# Tuning a minibinder against a head-tail adaptor protein

The starting design is a 63-residue minibinder that meets its target, a head-tail adaptor protein from unclassified Muribaculaceae, through an N-terminal loop and three strands.

Target sequence: MKAGNLKPLLRVYRPVHTTDPGTGADRTVWERGRVILAERVRHTSTARVENRELFTDYRAEYRLRIQHRLTDTMRVEDTATGTLYAIVGIFPDPANGMLRISCERVND

Starting binder: SNYSPEDDEFGEITAIVRRSEVDARLAEEARRLGRPVIKGGVFPDPDDPRLVRATFFYRKNPQ

Folding the sequences together gives this model.
């Protein structure tokens, strides 16, 4: 719950917008970043759809240090499970120097 | 010193071994580096079902 449970867990991906030279179309390439310290926290039940089913990888929440400055344009990979997530919520806790992010699985 | 995300840089090692050998390989890598190594994800190897791909992390700037 405190910072003592942080481990190298999340890989950050940042969007890089490019133009396809053949068509001129805009596209996003995901720049693979480094792994950062984070802790997977309990799932909040806000996304629960069935009381007996486990959607273990569909939604996740992570706690990490606030200085990482993550944004909702980024994605994170949970390196323990291989699951790629979009960041759908960012909740600062500046009194403790921490940030909580809410994540949803990306189906790319 | 004040916390900076850049001060917590991790190196990565990918090992392709039998599942039973992952912990032994982790200990070997820690001994070789002279520093703690943390087990990350362990996934089936796509090319050989007898093997796994294990990722290990280590701090580049030890405490």
């Amino acid at each position: 719950m405190k910072a003592g449970n942080l481990k190298p867990l999340l890989r950050v991906y940042r969007p890089v917008h490019t133009t396809d030279p053949g068509t001129g179309a805009d596209r996003t390439v995901w720049e693979r970043g480094r792994v950062i310290l984070a802790e997977r926290v309990r799932h909040t039940s806000t996304a629960r759809v069935e009381n007996r089913e486990l959607f273990t990888d569909y939604r996740a929440e992570y706690r990490l240090r606030i200085q990482h400055r993550l944004t909702d344009t980024m994605r994170v990979e949970d390196t323990a499970t291989g699951t790629l997530y979009a960041i759908v919520g960012i909740f600062p806790d500046p009194a403790n120097g921490m940030l909580r992010i809410s994540c949803e699985r990306v189906n790319d | 010193s004040n916390y900076s995300p850049e001060d917590d840089e991790f190196g990565e090692i990918t090992a392709i071994v039998r599942r039973s050998e992952v912990d032994a390989r982790l200990a070997e890598e820690a001994r070789r580096l002279g520093r703690p190594v943390i087990k990350g994800g362990v996934f089936p190897d796509p090319d050989d079902p007898r093997l796994v791909r294990a990722t290990f992390f280590y701090r580049k700037n030890p405490q």

In the binder's loop, Tyr3 and Pro5 lie by the target's Arg65, Gln67 and His68, and Asp8 touches its Leu37. From the strands, Phe10, Ile38 and Phe57 gather around the target's Pro8, Glu12 pairs with its Arg11, and Phe43 covers its Ala80, Thr81 and Gly82.

Every structure and outcome here is computed, not measured. Each variant adds mutations to the template, the best binder so far.

## 1. E6D and N61R

Both mutations fall in binder loops, where Glu6 grazes the target's Arg34 and Asn61 has no lasting contact. Can you say whether the variant is predicted to attach better?

Yes, it attaches better in the model, and becomes the template. Asp6 forms a salt bridge with Arg34, while Arg61 stays unengaged. The shorter acid may position its charge better, but neither mutation is tested alone.

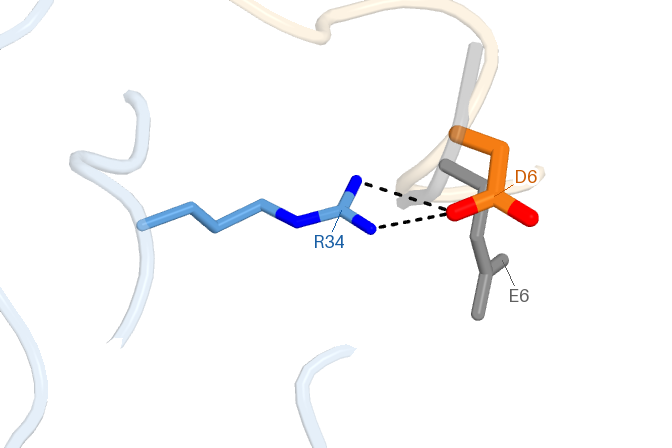
E6D beside the target's Arg34, with the old side chain gray, the new one orange and the target blue. Only one of the repeated predictions is pictured each time, with dashes for its possible hydrogen bonds; only those that persist from model to model count as bonds in the text.

## 2. F10R

Phe10, on the binder's first strand, rests on the target's Pro8, Val35 and Leu37. Is the binder improved by F10R?

It appears not; predicted binding worsens sharply. No reliable pose emerges, probably because a charged, flexible chain is a poor substitute for a ring on this nonpolar patch.

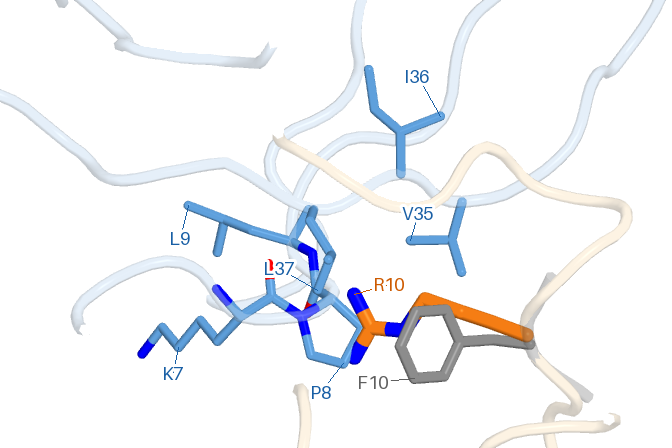
F10R overlaid on the template's pose, near the target's Pro8, Val35 and Leu37.

## 3. T55R

Thr55, on the binder's third strand, has no regular partner on the target. True or false: T55R would boost predicted affinity.

False; predicted affinity goes down. Arg55 forms a salt bridge with the target's Glu77 and touches its Thr79, but also approaches its Arg11 and Arg32. Repulsion from these like charges probably outweighs the gain.

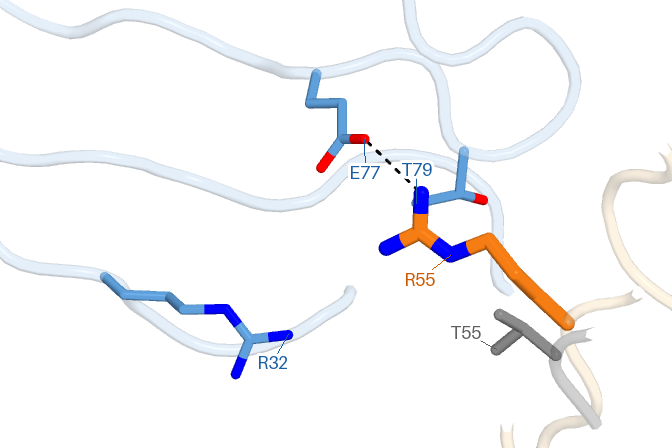
T55R with the target's Arg32, Glu77 and Thr79.

## 4. Y3L and R59E

The binder's Tyr3 leans on the target's Arg65 and Gln67, while Arg59, on the third strand, only brushes its Leu37. Is the variant expected to attach better?

No, it is predicted to attach far less well, and its placement is uncertain. Leucine lacks the flat ring that can lie against arginine and glutamine, though the charge reversal at 59 may also contribute.

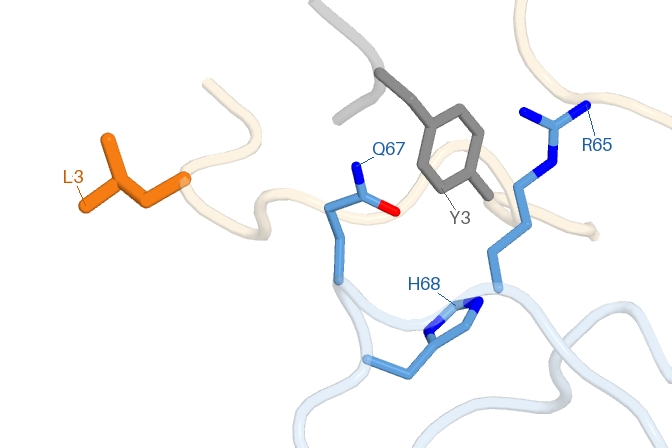
Y3L overlaid on the template's pose, by the target's Arg65, Gln67 and His68.

## 5. S4N

Ser4, in the binder's N-terminal loop, makes no persistent contact with the target. Is the binder improved by S4N?

It appears not; the prediction hardly changes, and the template keeps serine. Asn4 finds no partner either, so swapping these small polar residues seems to matter little.

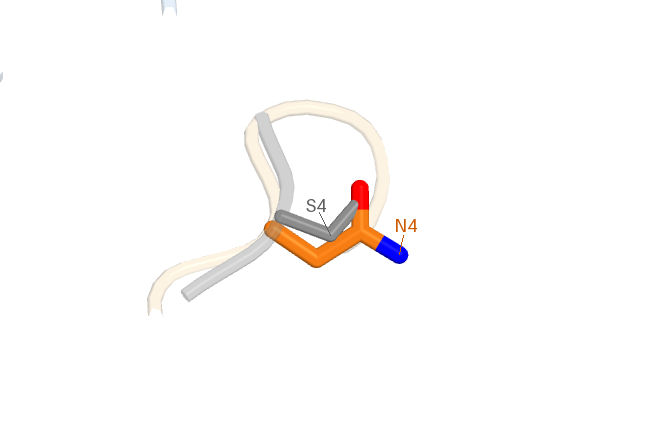
S4N, with no target residue near enough to draw.

## 6. Y3R

This mutation replaces only the binder's Tyr3, which lies against the target's Arg65 and Gln67. True or false: Y3R would raise predicted affinity.

False; predicted affinity falls steeply. Arg3 holds no stable contact, and the binder's Pro5 loses its packing on the target's Gln67 and His68. The tyrosine seems to anchor this stretch of loop, and a positive charge may be unwelcome near Arg65.

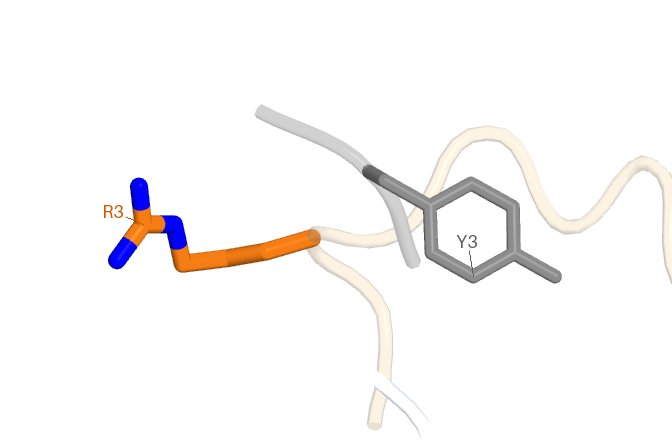
Y3R with the template overlaid on the variant's pose, and no target residue near enough to draw.

## 7. Y3F and F10Y

The binder's Tyr3, against the target's Arg65 and Gln67, loses a hydroxyl. Its Phe10, on the target's Pro8, Val35 and Leu37, gains one. Does the model have this variant attaching better?

No, modelled attachment is much weaker, with no dependable pose. The hydroxyl could be useful at the polar site, costly at the nonpolar one, or both; the pair cannot tell us which.

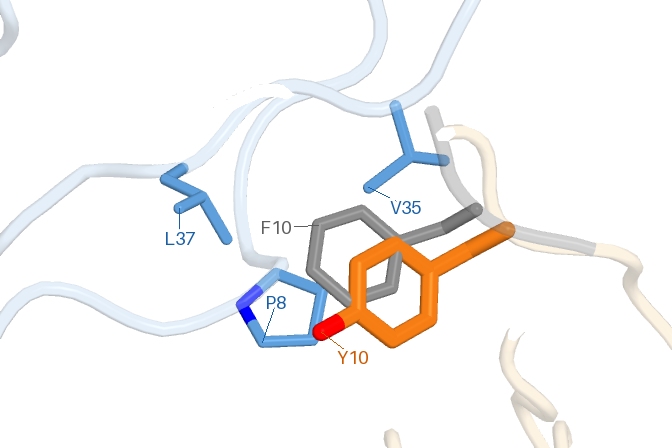
F10Y with the target's Pro8, Val35 and Leu37.

## 8. R59W

Arg59, on the binder's third strand, makes only glancing contact with the target's Leu37. Is the binder improved by R59W?

It appears so; predicted binding improves greatly, and the new template carries Trp59 along with Asp6 and Arg61. Trp59 has no consistent target contact, so the contacts do not explain the gain. It might steady the binder's own structure, but that is conjecture.

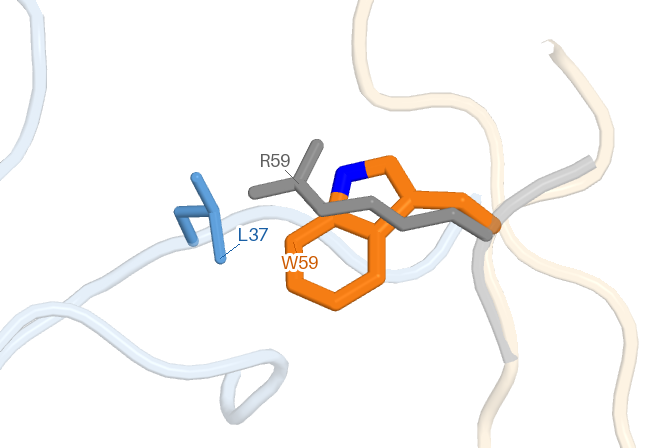
R59W with the target's Leu37.

## 9. E9F

Glu9, in the binder's N-terminal loop, lies against the target's Arg34. True or false: E9F would strengthen predicted binding.

False; predicted affinity drops sharply, and the model cannot place the binder reliably. An acid probably complements this arginine in a way that a bulky, uncharged ring cannot.

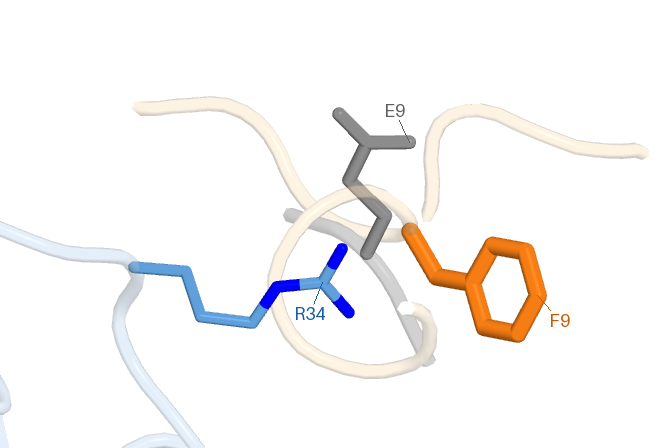
F9 replacing glutamate in E9F, overlaid on the template's pose beside the target's Arg34.

## 10. F43S

Phe43, on the binder's second strand, covers the target's Ala80, Thr81 and Gly82. Can you say whether F43S is predicted to make the binder attach better?

No, it attaches far less well in the model. Ser43 keeps no lasting contact. These small target residues offer a surface for a broad ring, and serine is probably too short to cover it.

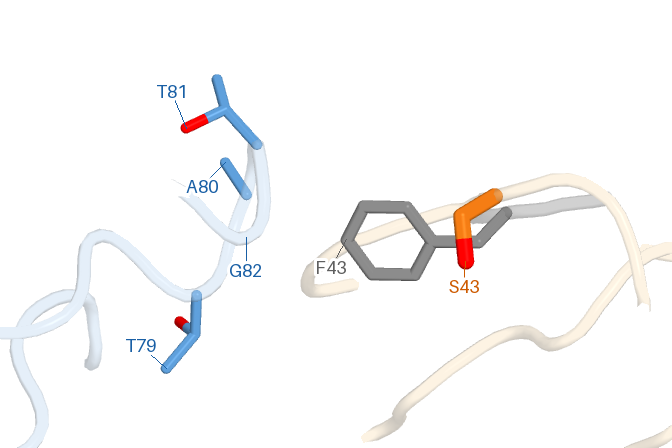
F43S with the target's Thr79, Ala80, Thr81 and Gly82.

## 11. D8I

Asp8, in the binder's N-terminal loop, touches the target's Leu37. Is the binder improved by D8I?

It appears not; predicted binding worsens greatly, leaving no trustworthy pose. Isoleucine looks a natural partner for leucine, so this contact does not explain the loss. Aspartate may instead support the loop's shape or suit the arginine-rich surroundings.

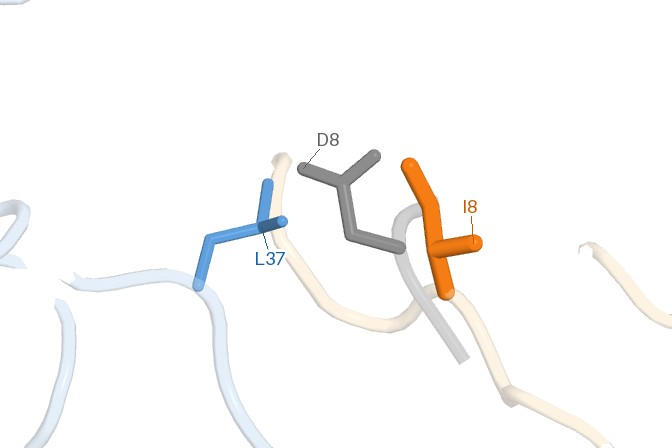
D8I with the target's Leu37.

## 12. E9D and F43N

The binder's Glu9 rests against the target's Arg34, and its Phe43 against Ala80, Thr81 and Gly82. True or false: E9D with F43N would boost predicted affinity.

False; predicted affinity goes far down, and the pose is unresolved. Losing the ring at 43 could be enough, as F43S suggests, so whether a shorter acid would serve at 9 remains open.

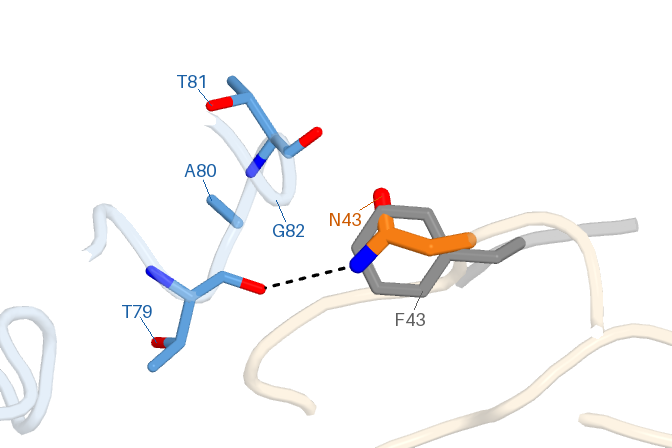
F43N with the target's Thr79, Ala80, Thr81 and Gly82.

## 13. D8W and E12Y

The binder's Asp8 touches the target's Leu37, and Glu12, on the first strand, forms a salt bridge with its Arg11. Is the variant expected to attach better?

No, predicted attachment is far poorer, with no convincing pose. Tyrosine cannot make that salt bridge, and removing both acids probably weakens attraction to a positive surface. The mutations' separate effects are unknown.

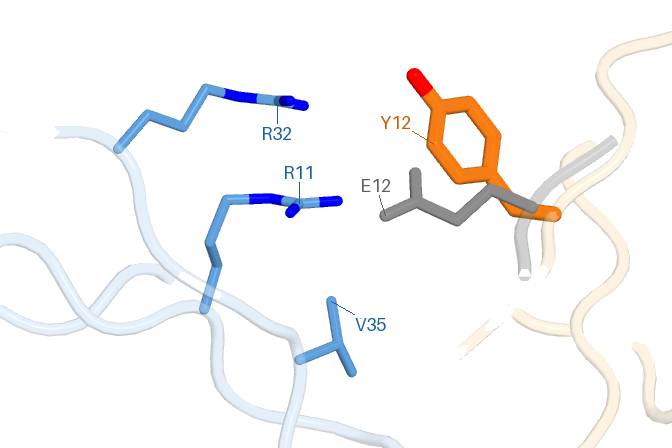
E12Y overlaid on the template's pose, near the target's Arg11, Arg32 and Val35.

## 14. F43Y

This mutation adds a hydroxyl to the binder's Phe43, the ring over the target's Ala80, Thr81 and Gly82. Is the binder improved by F43Y?

It appears not; predicted binding is much worse. Yet Tyr43 packs on the same residues, and the binder's Glu12 gains a salt bridge with the target's Arg32. The contacts leave the loss unexplained, although the hydroxyl may be hard to accommodate.

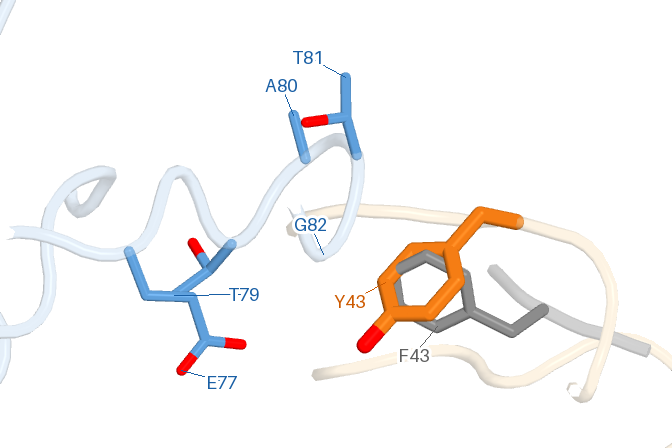
F43Y with the target's Glu77, Thr79, Ala80, Thr81 and Gly82.

## 15. E9Q

The binder's Glu9, against the target's Arg34, becomes an amide of similar size. True or false: E9Q would raise predicted affinity.

False; predicted affinity falls a long way, and no reliable pose is found. Glutamine keeps nearly the same shape, so this result and E9F both suggest that the negative charge matters.

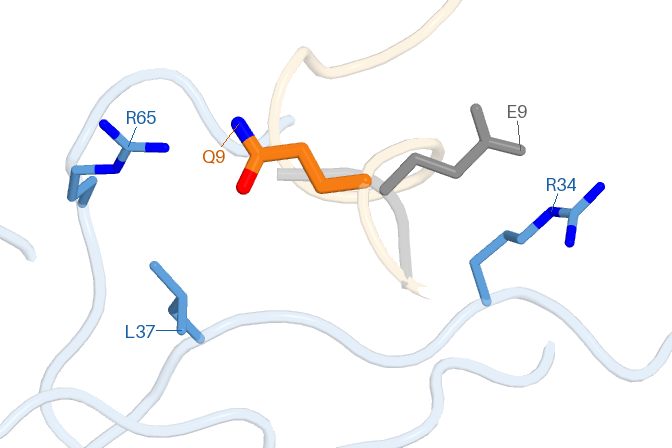
E9Q with the target's Arg34, Leu37 and Arg65.

## 16. P5N and E12G

The binder's Pro5 packs against the target's Gln67 and His68, and its backbone hydrogen-bonds to Arg34. Its Glu12 pairs with the target's Arg11. Does the model have this variant attaching better?

No, modelled attachment is much weaker and the placement doubtful. Losing proline may loosen the loop, while glycine gives up the salt bridge and may destabilize the strand. Either could be responsible.

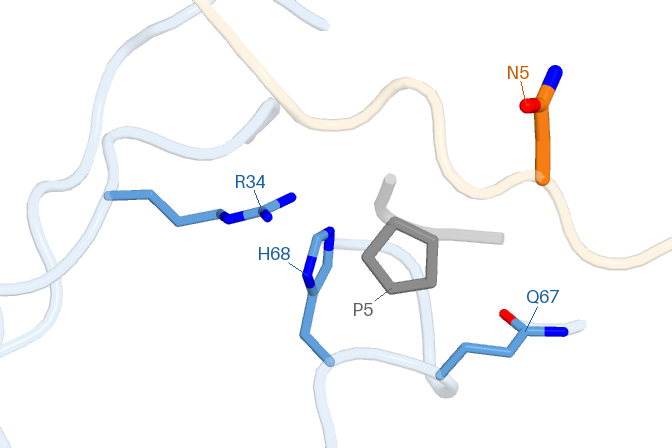
P5N overlaid on the template's pose, by the target's Arg34, Gln67 and His68.

## 17. Y3D and F43L

The binder's Tyr3 lies on the target's Arg65 and Gln67, and its Phe43 on Ala80, Thr81 and Gly82. Is the binder improved by Y3D with F43L?

It appears not; predicted binding worsens sharply, with no settled pose. Aspartate could attract Arg65 and leucine remains nonpolar, but neither offers a flat ring. The loss cannot be assigned to just one mutation.

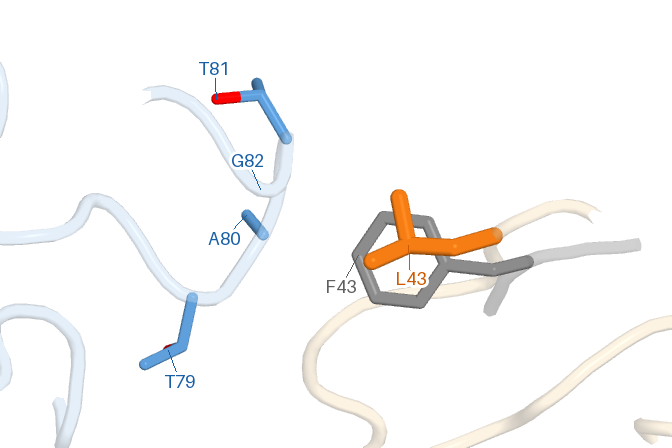
F43L with the target's Thr79, Ala80, Thr81 and Gly82.

## What this target wants

The best design is variant 8, carrying E6D, N61R and R59W. It is predicted to bind far better than the start, with a confidently modelled interface.

Final binder: SNYSPDDDEFGEITAIVRRSEVDARLAEEARRLGRPVIKGGVFPDPDDPRLVRATFFYWKRPQ

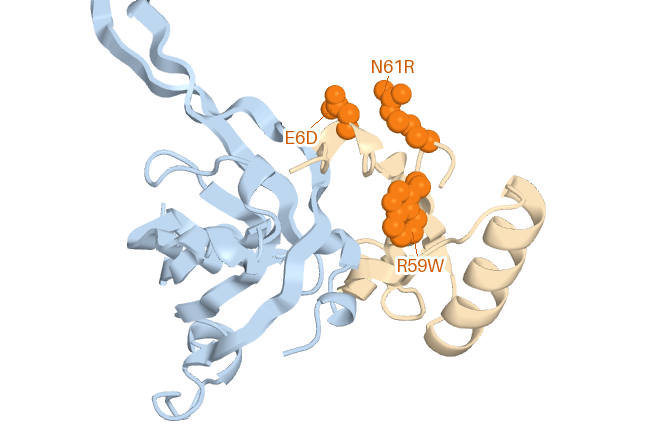
The final complex, with the target pale blue, the binder pale orange and side chains that differ from the start as orange spheres.

The predictions favor rings at three binder positions: Tyr3 against the target's Arg65 and Gln67, Phe10 on its Pro8 and Leu37, and Phe43 over its Ala80, Thr81 and Gly82. The binder's Ile38 and Phe57 add nonpolar packing around the target's Pro8, though neither is varied, and its Pro5 fits against Gln67 and His68.

They also favor acids on the binder: Asp6 and Glu9 by the target's Arg34, Glu12 by its Arg11, and Asp8 beside its Leu37. The evidence is clearest for Glu9, since positions 6 and 12 change only in pairs. Tryptophan is preferred at binder position 59 despite lacking a steady contact, and position 4 tolerates asparagine.

The predictions argue against arginine at binder positions 3, 10 and 55, against uncharged replacements at 8 and 9, and against shrinking Phe43 or even adding a hydroxyl to it.